User: The target is a bacterial amidohydrolase-related domain-containing protein.

Target sequence: MPYASGRVIHDADAHIMELPGFLADHLEAKYRGRVGDDVLFPRREGFHSHLKDARSGAAFDESQIMLAKNWAALGSSTRHDRPRSIDLLGFASQLMFTTALLNYSSVLEGGPDADLTYAVARAHTRHMVEFCSVDRRLLPTAYVPLVDFERTAKAAREAIELGAKALMIPSRCPDNHSPSHIGFDPLWAIAQEAGLPIVFHVGGGGKLLEDAYFNNGLPPVPDFHGGDDNFKSIDYMAIAYPVMKALTALVVDRVLDRFPRLKFGVIEQGASWVPGWMRNMDSAHNAFYKNEERLQKMSLRPSEFVKRQVRVTPYPHEDAGWIIANAGDEVCLFSSDYPHVEGGRHPIKRFEASMEANNISEQQKQRFYCDNFVDLMGAGLA

Starting minibinder: MIFGFLSDLYEYMAEMGYEELRRELFSGEDDDPASIIAALLDPSSPFYKVFQEFREYMRELRR

The predicted pose of the binder on its target:
Amino acid sequence: MPYASGRVIHDADAHIMELPGFLADHLEAKYRGRVGDDVLFPRREGFHSHLKDARSGAAFDESQIMLAKNWAALGSSTRHDRPRSIDLLGFASQLMFTTALLNYSSVLEGGPDADLTYAVARAHTRHMVEFCSVDRRLLPTAYVPLVDFERTAKAAREAIELGAKALMIPSRCPDNHSPSHIGFDPLWAIAQEAGLPIVFHVGGGGKLLEDAYFNNGLPPVPDFHGGDDNFKSIDYMAIAYPVMKALTALVVDRVLDRFPRLKFGVIEQGASWVPGWMRNMDSAHNAFYKNEERLQKMSLRPSEFVKRQVRVTPYPHEDAGWIIANAGDEVCLFSSDYPHVEGGRHPIKRFEASMEANNISEQQKQRFYCDNFVDLMGAGLA
Amino acid sequence: MIFGFLSDLYEYMAEMGYEELRRELFSGEDDDPASIIAALLDPSSPFYKVFQEFREYMRELRR
Repeated sequence: MPYASGRVIHDADAHIMELPGFLADHLEAKYRGRVGDDVLFPRREGFHSHLKDARSGAAFDESQIMLAKNWAALGSSTRHDRPRSIDLLGFASQLMFTTALLNYSSVLEGGPDADLTYAVARAHTRHMVEFCSVDRRLLPTAYVPLVDFERTAKAAREAIELGAKALMIPSRCPDNHSPSHIGFDPLWAIAQEAGLPIVFHVGGGGKLLEDAYFNNGLPPVPDFHGGDDNFKSIDYMAIAYPVMKALTALVVDRVLDRFPRLKFGVIEQGASWVPGWMRNMDSAHNAFYKNEERLQKMSLRPSEFVKRQVRVTPYPHEDAGWIIANAGDEVCLFSSDYPHVEGGRHPIKRFEASMEANNISEQQKQRFYCDNFVDLMGAGLA
Repeated sequence: MIFGFLSDLYEYMAEMGYEELRRELFSGEDDDPASIIAALLDPSSPFYKVFQEFREYMRELRR
């Protein structure tokens, strides 16, 4: 029996575990020396242990499909093993993301060389499409930078032509304008006409908190990571801040209103913030309505735009049943984060426990596991 | 990756050949982050010493 059985489940968050050289193989010759493996694969022991492709999927113990993680997982790096992996997982499809480029995209967005940024995005799209080409259930995402209006539109068109099924944009605010700036309207129009979603993955938000927040005069927090880059409780709280700001701007400046068929996915940034955020945007709409023409022109309330056009993945350890009950049936998506360690071995069991505790019906579960993803993906799932 | 140190620890244990302990820690019944962290911080658990080694290893990789 596959891991997912008894119903149709779509997976909104799955990854390739890239190997050294993956980007250079698709990068234009003039840029190949500009992005090294030392940037994409920080010097970690795990990186060195998985440089070999001598480990065949044929030797993989299939009983460990949910237990082996990262580079040890079946089909994590070797695309020809991935169809067997999704067979054993039992998902009807997987929305596929990079691992190596998630955080680096924010460096590119803020960097001095826009030509390099868009060349890297193109190489990423080529690699994602190539990896996913082996099975139609694997749905490649394409990184589309927000550095320059015209190049963004060109990159979006190219990504769609190459076979991308979703356009991943950073939640980091562009340096000199809102993500809602009308200069990005061609991006929204291109995605809407193609019937494809815009997605925000964790890692695209840039620097989450100013350094001063870590200078508080208290005893140091215990070191879990050898002294540097220790992700802590305050960082965990801040994960959703960039995407909340970006989506607030997109709602308030009427991007969702002007592009009513366009869907937005929020991937691996939690979902517990969503009910309160929806209510708070409605409160702001009421408070400022008489003074702001953009609010007066809205065809729906902010929370209603979210229900229509925004889909969010809760973590398996969140109270997903509570989130569904308080945000609406339209909003939440199942995801596994396969093969990242953070996804755990029992995401379905964890979601079921929360949903049962909150009296979530079978019809609501159908929406969480299947229908909301179908709605998000549109033509990307065809 | 939300818990980057857990991902790096997973790879460290793979590199150093702690296969049985790695499976027990990350594939056990209590594989949520809070439970894993508790096991790593418990001096009486088999994972504590491995975690101390990992933290020192990561310090050595810093420059």

Reply: Every structure and outcome here reflects a computed picture of the interface, with nothing measured in a laboratory.

User: What do the binder mutations I2P, D32E and Y57F do?

Reply: I2 nestles among target F231, Y236, I239, E268 and Y315, D32 pairs with target R350, and Y57 has no stable partner. The mutant ranks higher and becomes the baseline. P2 keeps that packing except against F231, E32 retains the salt bridge, and F57 stays unengaged. Proline may stiffen the terminal loop, though its contribution is not isolated.

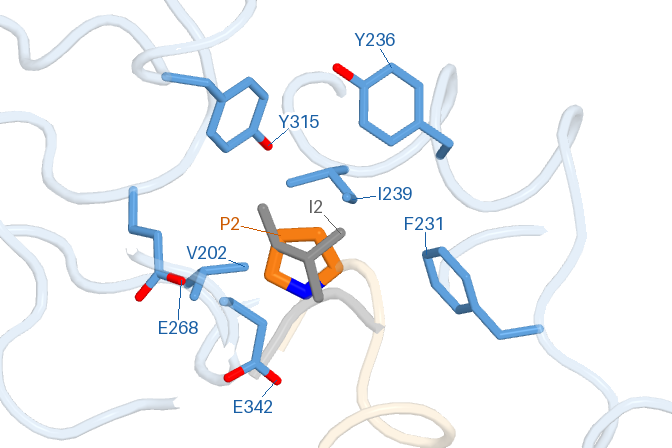
I2P near target Y236, I239 and Y315, with the old side chain gray, the new one orange and target residues blue. The close-ups each come from a single predicted structure, whose polar contacts are dashed; the text counts only contacts that most of the models share.

User: What about Y10M with F54V?

Reply: Y10, in the first helix, hydrogen-bonds to target K69's backbone and rests on target V341, while F54 meets target H225. Predicted affinity decreases sharply, so both mutations are dropped. No reliable binding arrangement emerges. Methionine lacks the hydroxyl and valine the ring's reach, and either loss could matter.

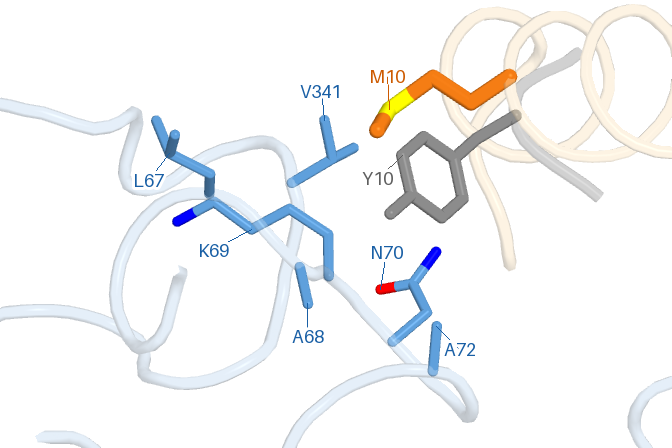
Y10M beside target K69 and V341.

User: And L6F, E15Q and E29Q?

Reply: L6 grazes target V341, E15 bonds to target S49's backbone, and E29 brushes target H346, K349 and R350. This mutant is inferior by the score, and the baseline stands. F6 remains peripheral, Q15 lies against target F47, and Q29 disengages. Removing negative charge near basic residues may hurt, as may some lost packing at the binder's N-terminus.

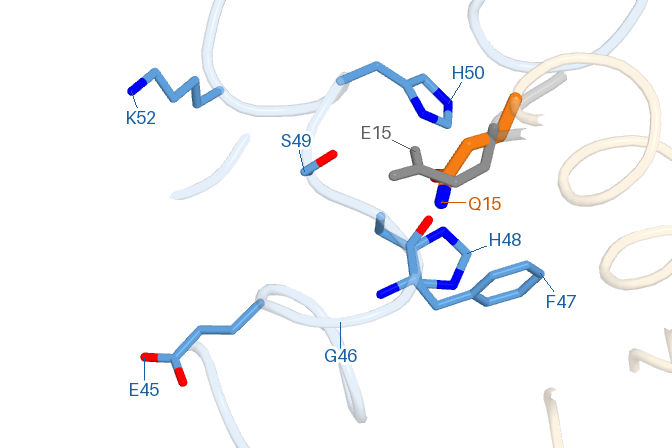
E15Q beside target F47 and S49.

User: How do D8N, E11I and E15H fare?

Reply: Along the first helix, D8 engages target R43 and H225, E11 target N70 and W71, and E15 target S49. The mutant comes out far behind in the prediction and is discarded. Its placement is uncertain, but removing these carboxylates plausibly disrupts the helix's salt bridge and hydrogen bonds.

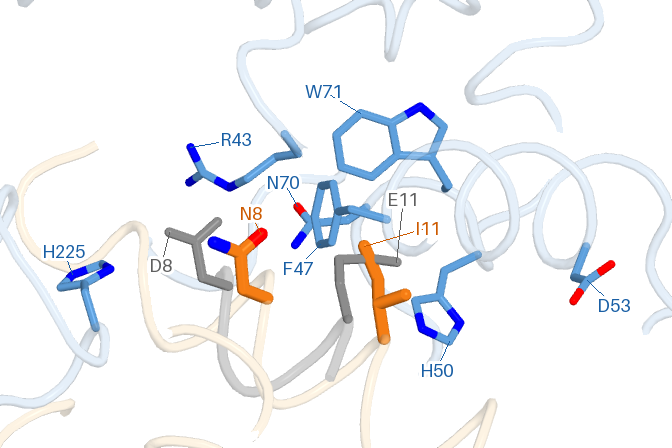
E11I and D8N with target R43, N70, W71 and H225.

User: What happens with L41M, F54I and R62N?

Reply: L41 leans on target F224, F54 on target H225, and R62 bonds to the target backbone at H225 and G226. The result is a poorer predicted binder, leaving the baseline unchanged. N62 keeps those bonds and adds target G227, but M41 and I54 lose their partners. The missing nonpolar packing seems the likelier cause.

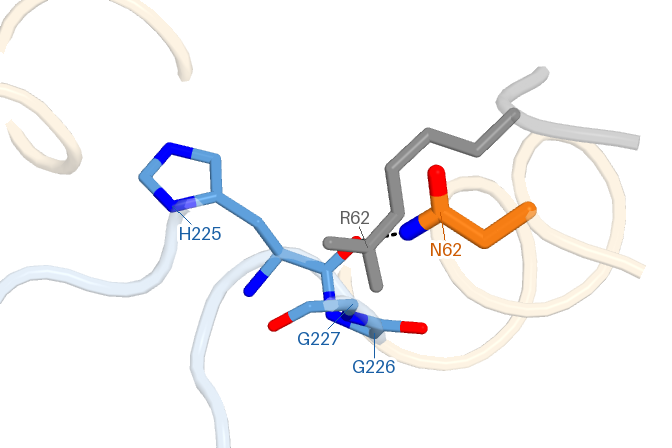
R62N near target H225, G226 and G227, with the old binder overlaid on the new pose.

User: How about F5N and I37V?

Reply: Both original residues touch target F224, and F5 also reaches target H225. The pair ranks lower and is not kept. N5 still meets F224 and bonds to target F231's backbone, while the shorter V37 loses contact. Although binder L6, L9 and L40 now touch F224, they apparently cannot replace the lost hydrophobic bulk.

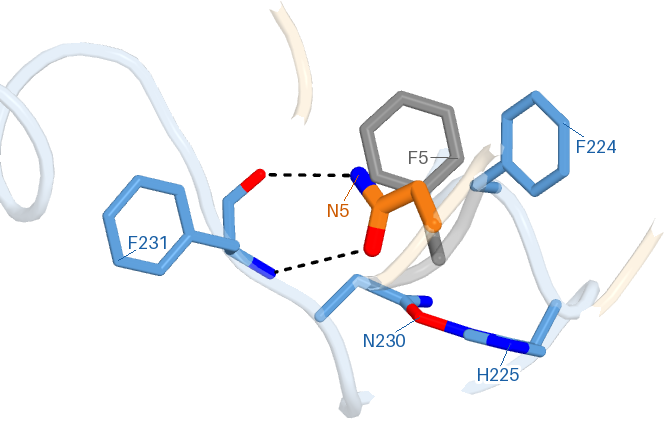
F5N with target F224, H225 and F231.

User: What follows from S7D and A39K?

Reply: S7 hydrogen-bonds to target N70, and A39, in the third helix, has no lasting contact. Predicted affinity increases, and both mutations join the baseline. D7 bonds to N70 through its own backbone, lies against target V341 and bonds to that residue's backbone. K39 stays free. The added anchoring may outweigh repulsion from nearby target E342, though K39 could contribute indirectly.

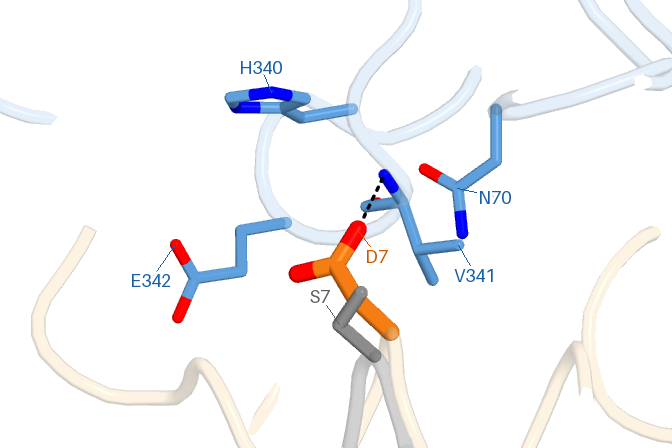
S7D among target N70, V341 and E342.

User: And E11S, E32D and R62W?

Reply: E11 contacts target F47, N70 and W71, E32 touches target R350, and R62 forms a salt bridge with target D228. The mutant ranks far lower, so the baseline holds. S11 retains only F47, D32 still meets R350, and W62 trades the bridge for packing against target R43 and G227. Lost polar bonds at positions 11 and 62 are plausible causes.

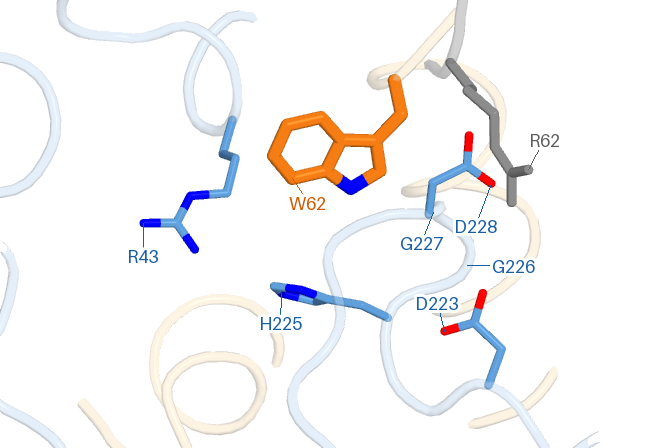
R62W near target R43, G227 and D228.

User: What do M1N, P2F and D8Y do?

Reply: M1 touches target E268, Y315 and E342, P2 occupies the pocket around target Y236 and I239, and D8 pairs with target R44. This is a much poorer predicted binder and is set aside. No trustworthy pose is available to explain why. Phenylalanine might crowd the pocket, and tyrosine cannot supply aspartate's charge.

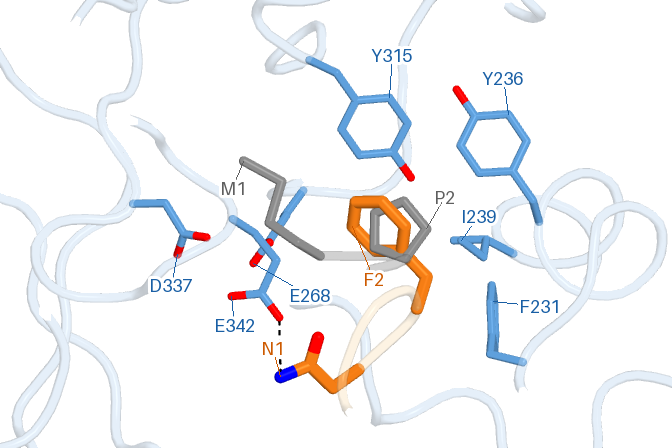
P2F and M1N with target Y236, I239, E268 and Y315.

User: How does the mutant with A14L, S27H and E56K compare?

Reply: Only S27, in the second helix, has steady partners, touching target L67 and bonding through its backbone to target R345. The mutant is superior by the score and becomes the baseline. H27 preserves both contacts, and both it and binder Y10 gain hydrogen bonds to L67's backbone. These may explain the gain, although the unengaged L14 and K56 could help the fold.

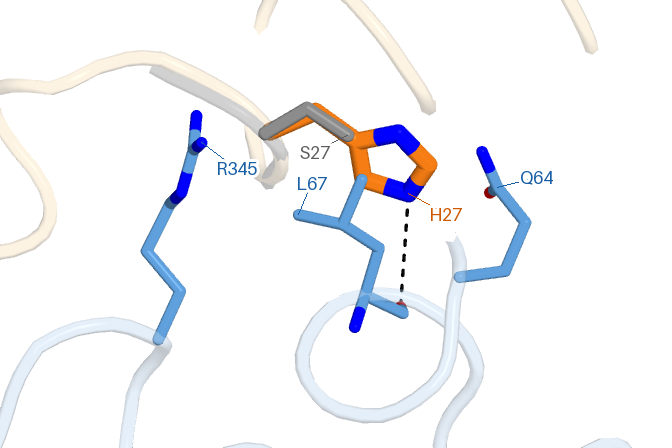
S27H beside target Q64, L67 and R345.

User: What about P2M, D31Q and P33W?

Reply: P2 sits in its pocket, D31 bonds to the target backbone at R345 and H346 and pairs with target R350, and P33 skims target H317 and R350. Predicted affinity decreases greatly, and nothing is retained. M2 and W33 both lean on H317, but Q31 loses the salt bridge and the H346 bond. Extra nonpolar contact seemingly cannot replace that charged anchor.

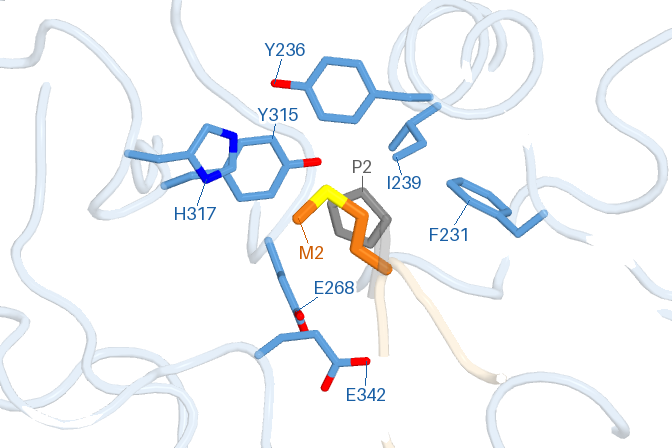
P2M among target F231, Y236, I239, Y315 and H317.

User: And E32W, F51W and M58H?

Reply: E32 pairs with target R350, F51 covers target F224 and H225, and M58 meets target R43, G226 and G227. The mutant is far inferior by the score and is dropped. W32 touches target H317 and R350 without a salt bridge, W51 bonds to F224's backbone but leaves H225, and H58 shifts onto H225. Binder E29 also loses its bridge to target K349, so reduced charge pairing may contribute.

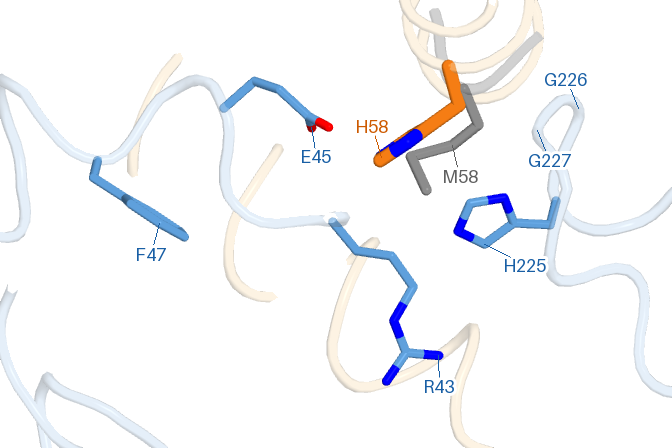
M58H near target R43, H225, G226 and G227.

User: What comes of E11R, F54Y and R59E?

Reply: E11 bonds to target N70, F54 grazes target H225, and R59 holds target D223 and G226. The baseline stays, as the mutant comes out far behind in the prediction. R11 lies against target F47, L51 and W71 without the N70 bond, Y54 remains marginal, and E59 only brushes G226. Both charge reversals are suspect, with E59 placing an acid where D223 had a basic partner.

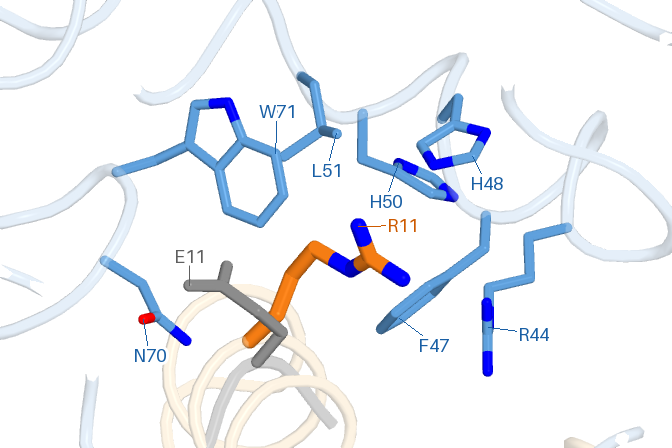
E11R with target F47, L51, N70 and W71.

User: How do E15Q, F51V and F54Y fare together?

Reply: E15 touches target F47 and bonds to target S49, F51 spans target F224 and H225, and F54 scarcely reaches H225. The combination ranks much lower and is discarded. Q15 keeps only glancing contacts, while V51 and Y54 rest on F224. The lost S49 bond and thinner coverage of H225 could both matter.

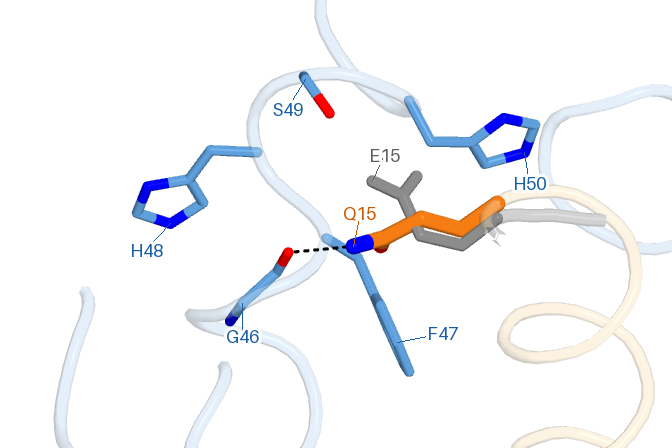
E15Q near target G46, F47 and S49.

User: What about M16K, R22L and F47H in the binder?

Reply: None of the original residues touches the target consistently. The mutant comes out ahead in the prediction and becomes the baseline. The replacements are equally unengaged. Elsewhere, binder D31 gains packing against target G344 and R350, while binder E32 loses its packing against R350. These contacts do not clearly explain the gain.

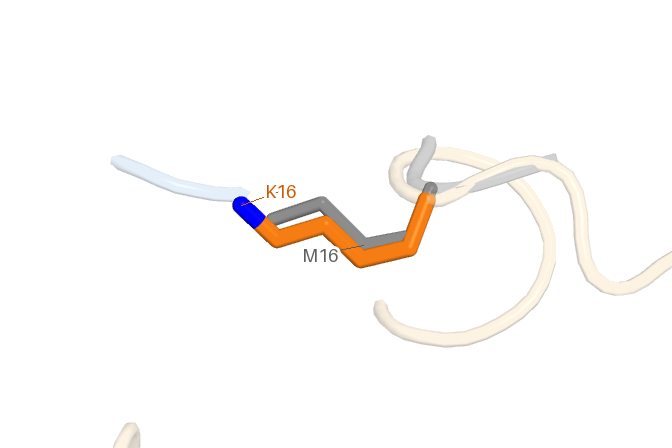
M16K, with no target residue close enough to draw.

User: Which design is best overall?

Reply: The current baseline, a far better predicted binder than the start, carries I2P, S7D, A14L, M16K, R22L, S27H, D32E, A39K, F47H, E56K and Y57F.

Its sequence: MPFGFLDDLYEYMLEKGYEELLRELFHGEDDEPASIIAKLLDPSSPHYKVFQEFRKFMRELRR

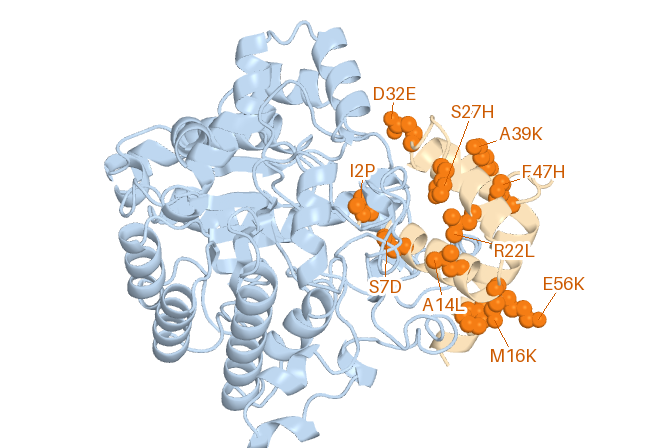
The whole final complex, with the target pale blue, the binder pale orange and side chains that differ from the start as orange spheres.

User: What does this target want from a binder?

Reply: Because the mutations come in groups, individual preferences are inferences. The predictions favor a compact nonpolar residue, here proline, at position 2 against target Y236, I239 and Y315. Along the first helix, they favor acids at 7, 8, 11 and 15 and tyrosine at 10, bonding to target R44, S49, H50, N70 and nearby backbone.

Target F224 and H225 appear to suit hydrophobic cover from binder F5, I37, L41, F51 and F54. Histidine at 27 offers a hydrogen bond to target L67. Acids at 29, 31 and 32 complement target R345, K349 and R350, while arginines at 59 and 62 face target D223 and D228.

The predictions disfavor mutants that neutralize or reverse these charges, shrink the hydrophobic cover, or put bulky aromatics in place of polar anchors, even when new contacts appear.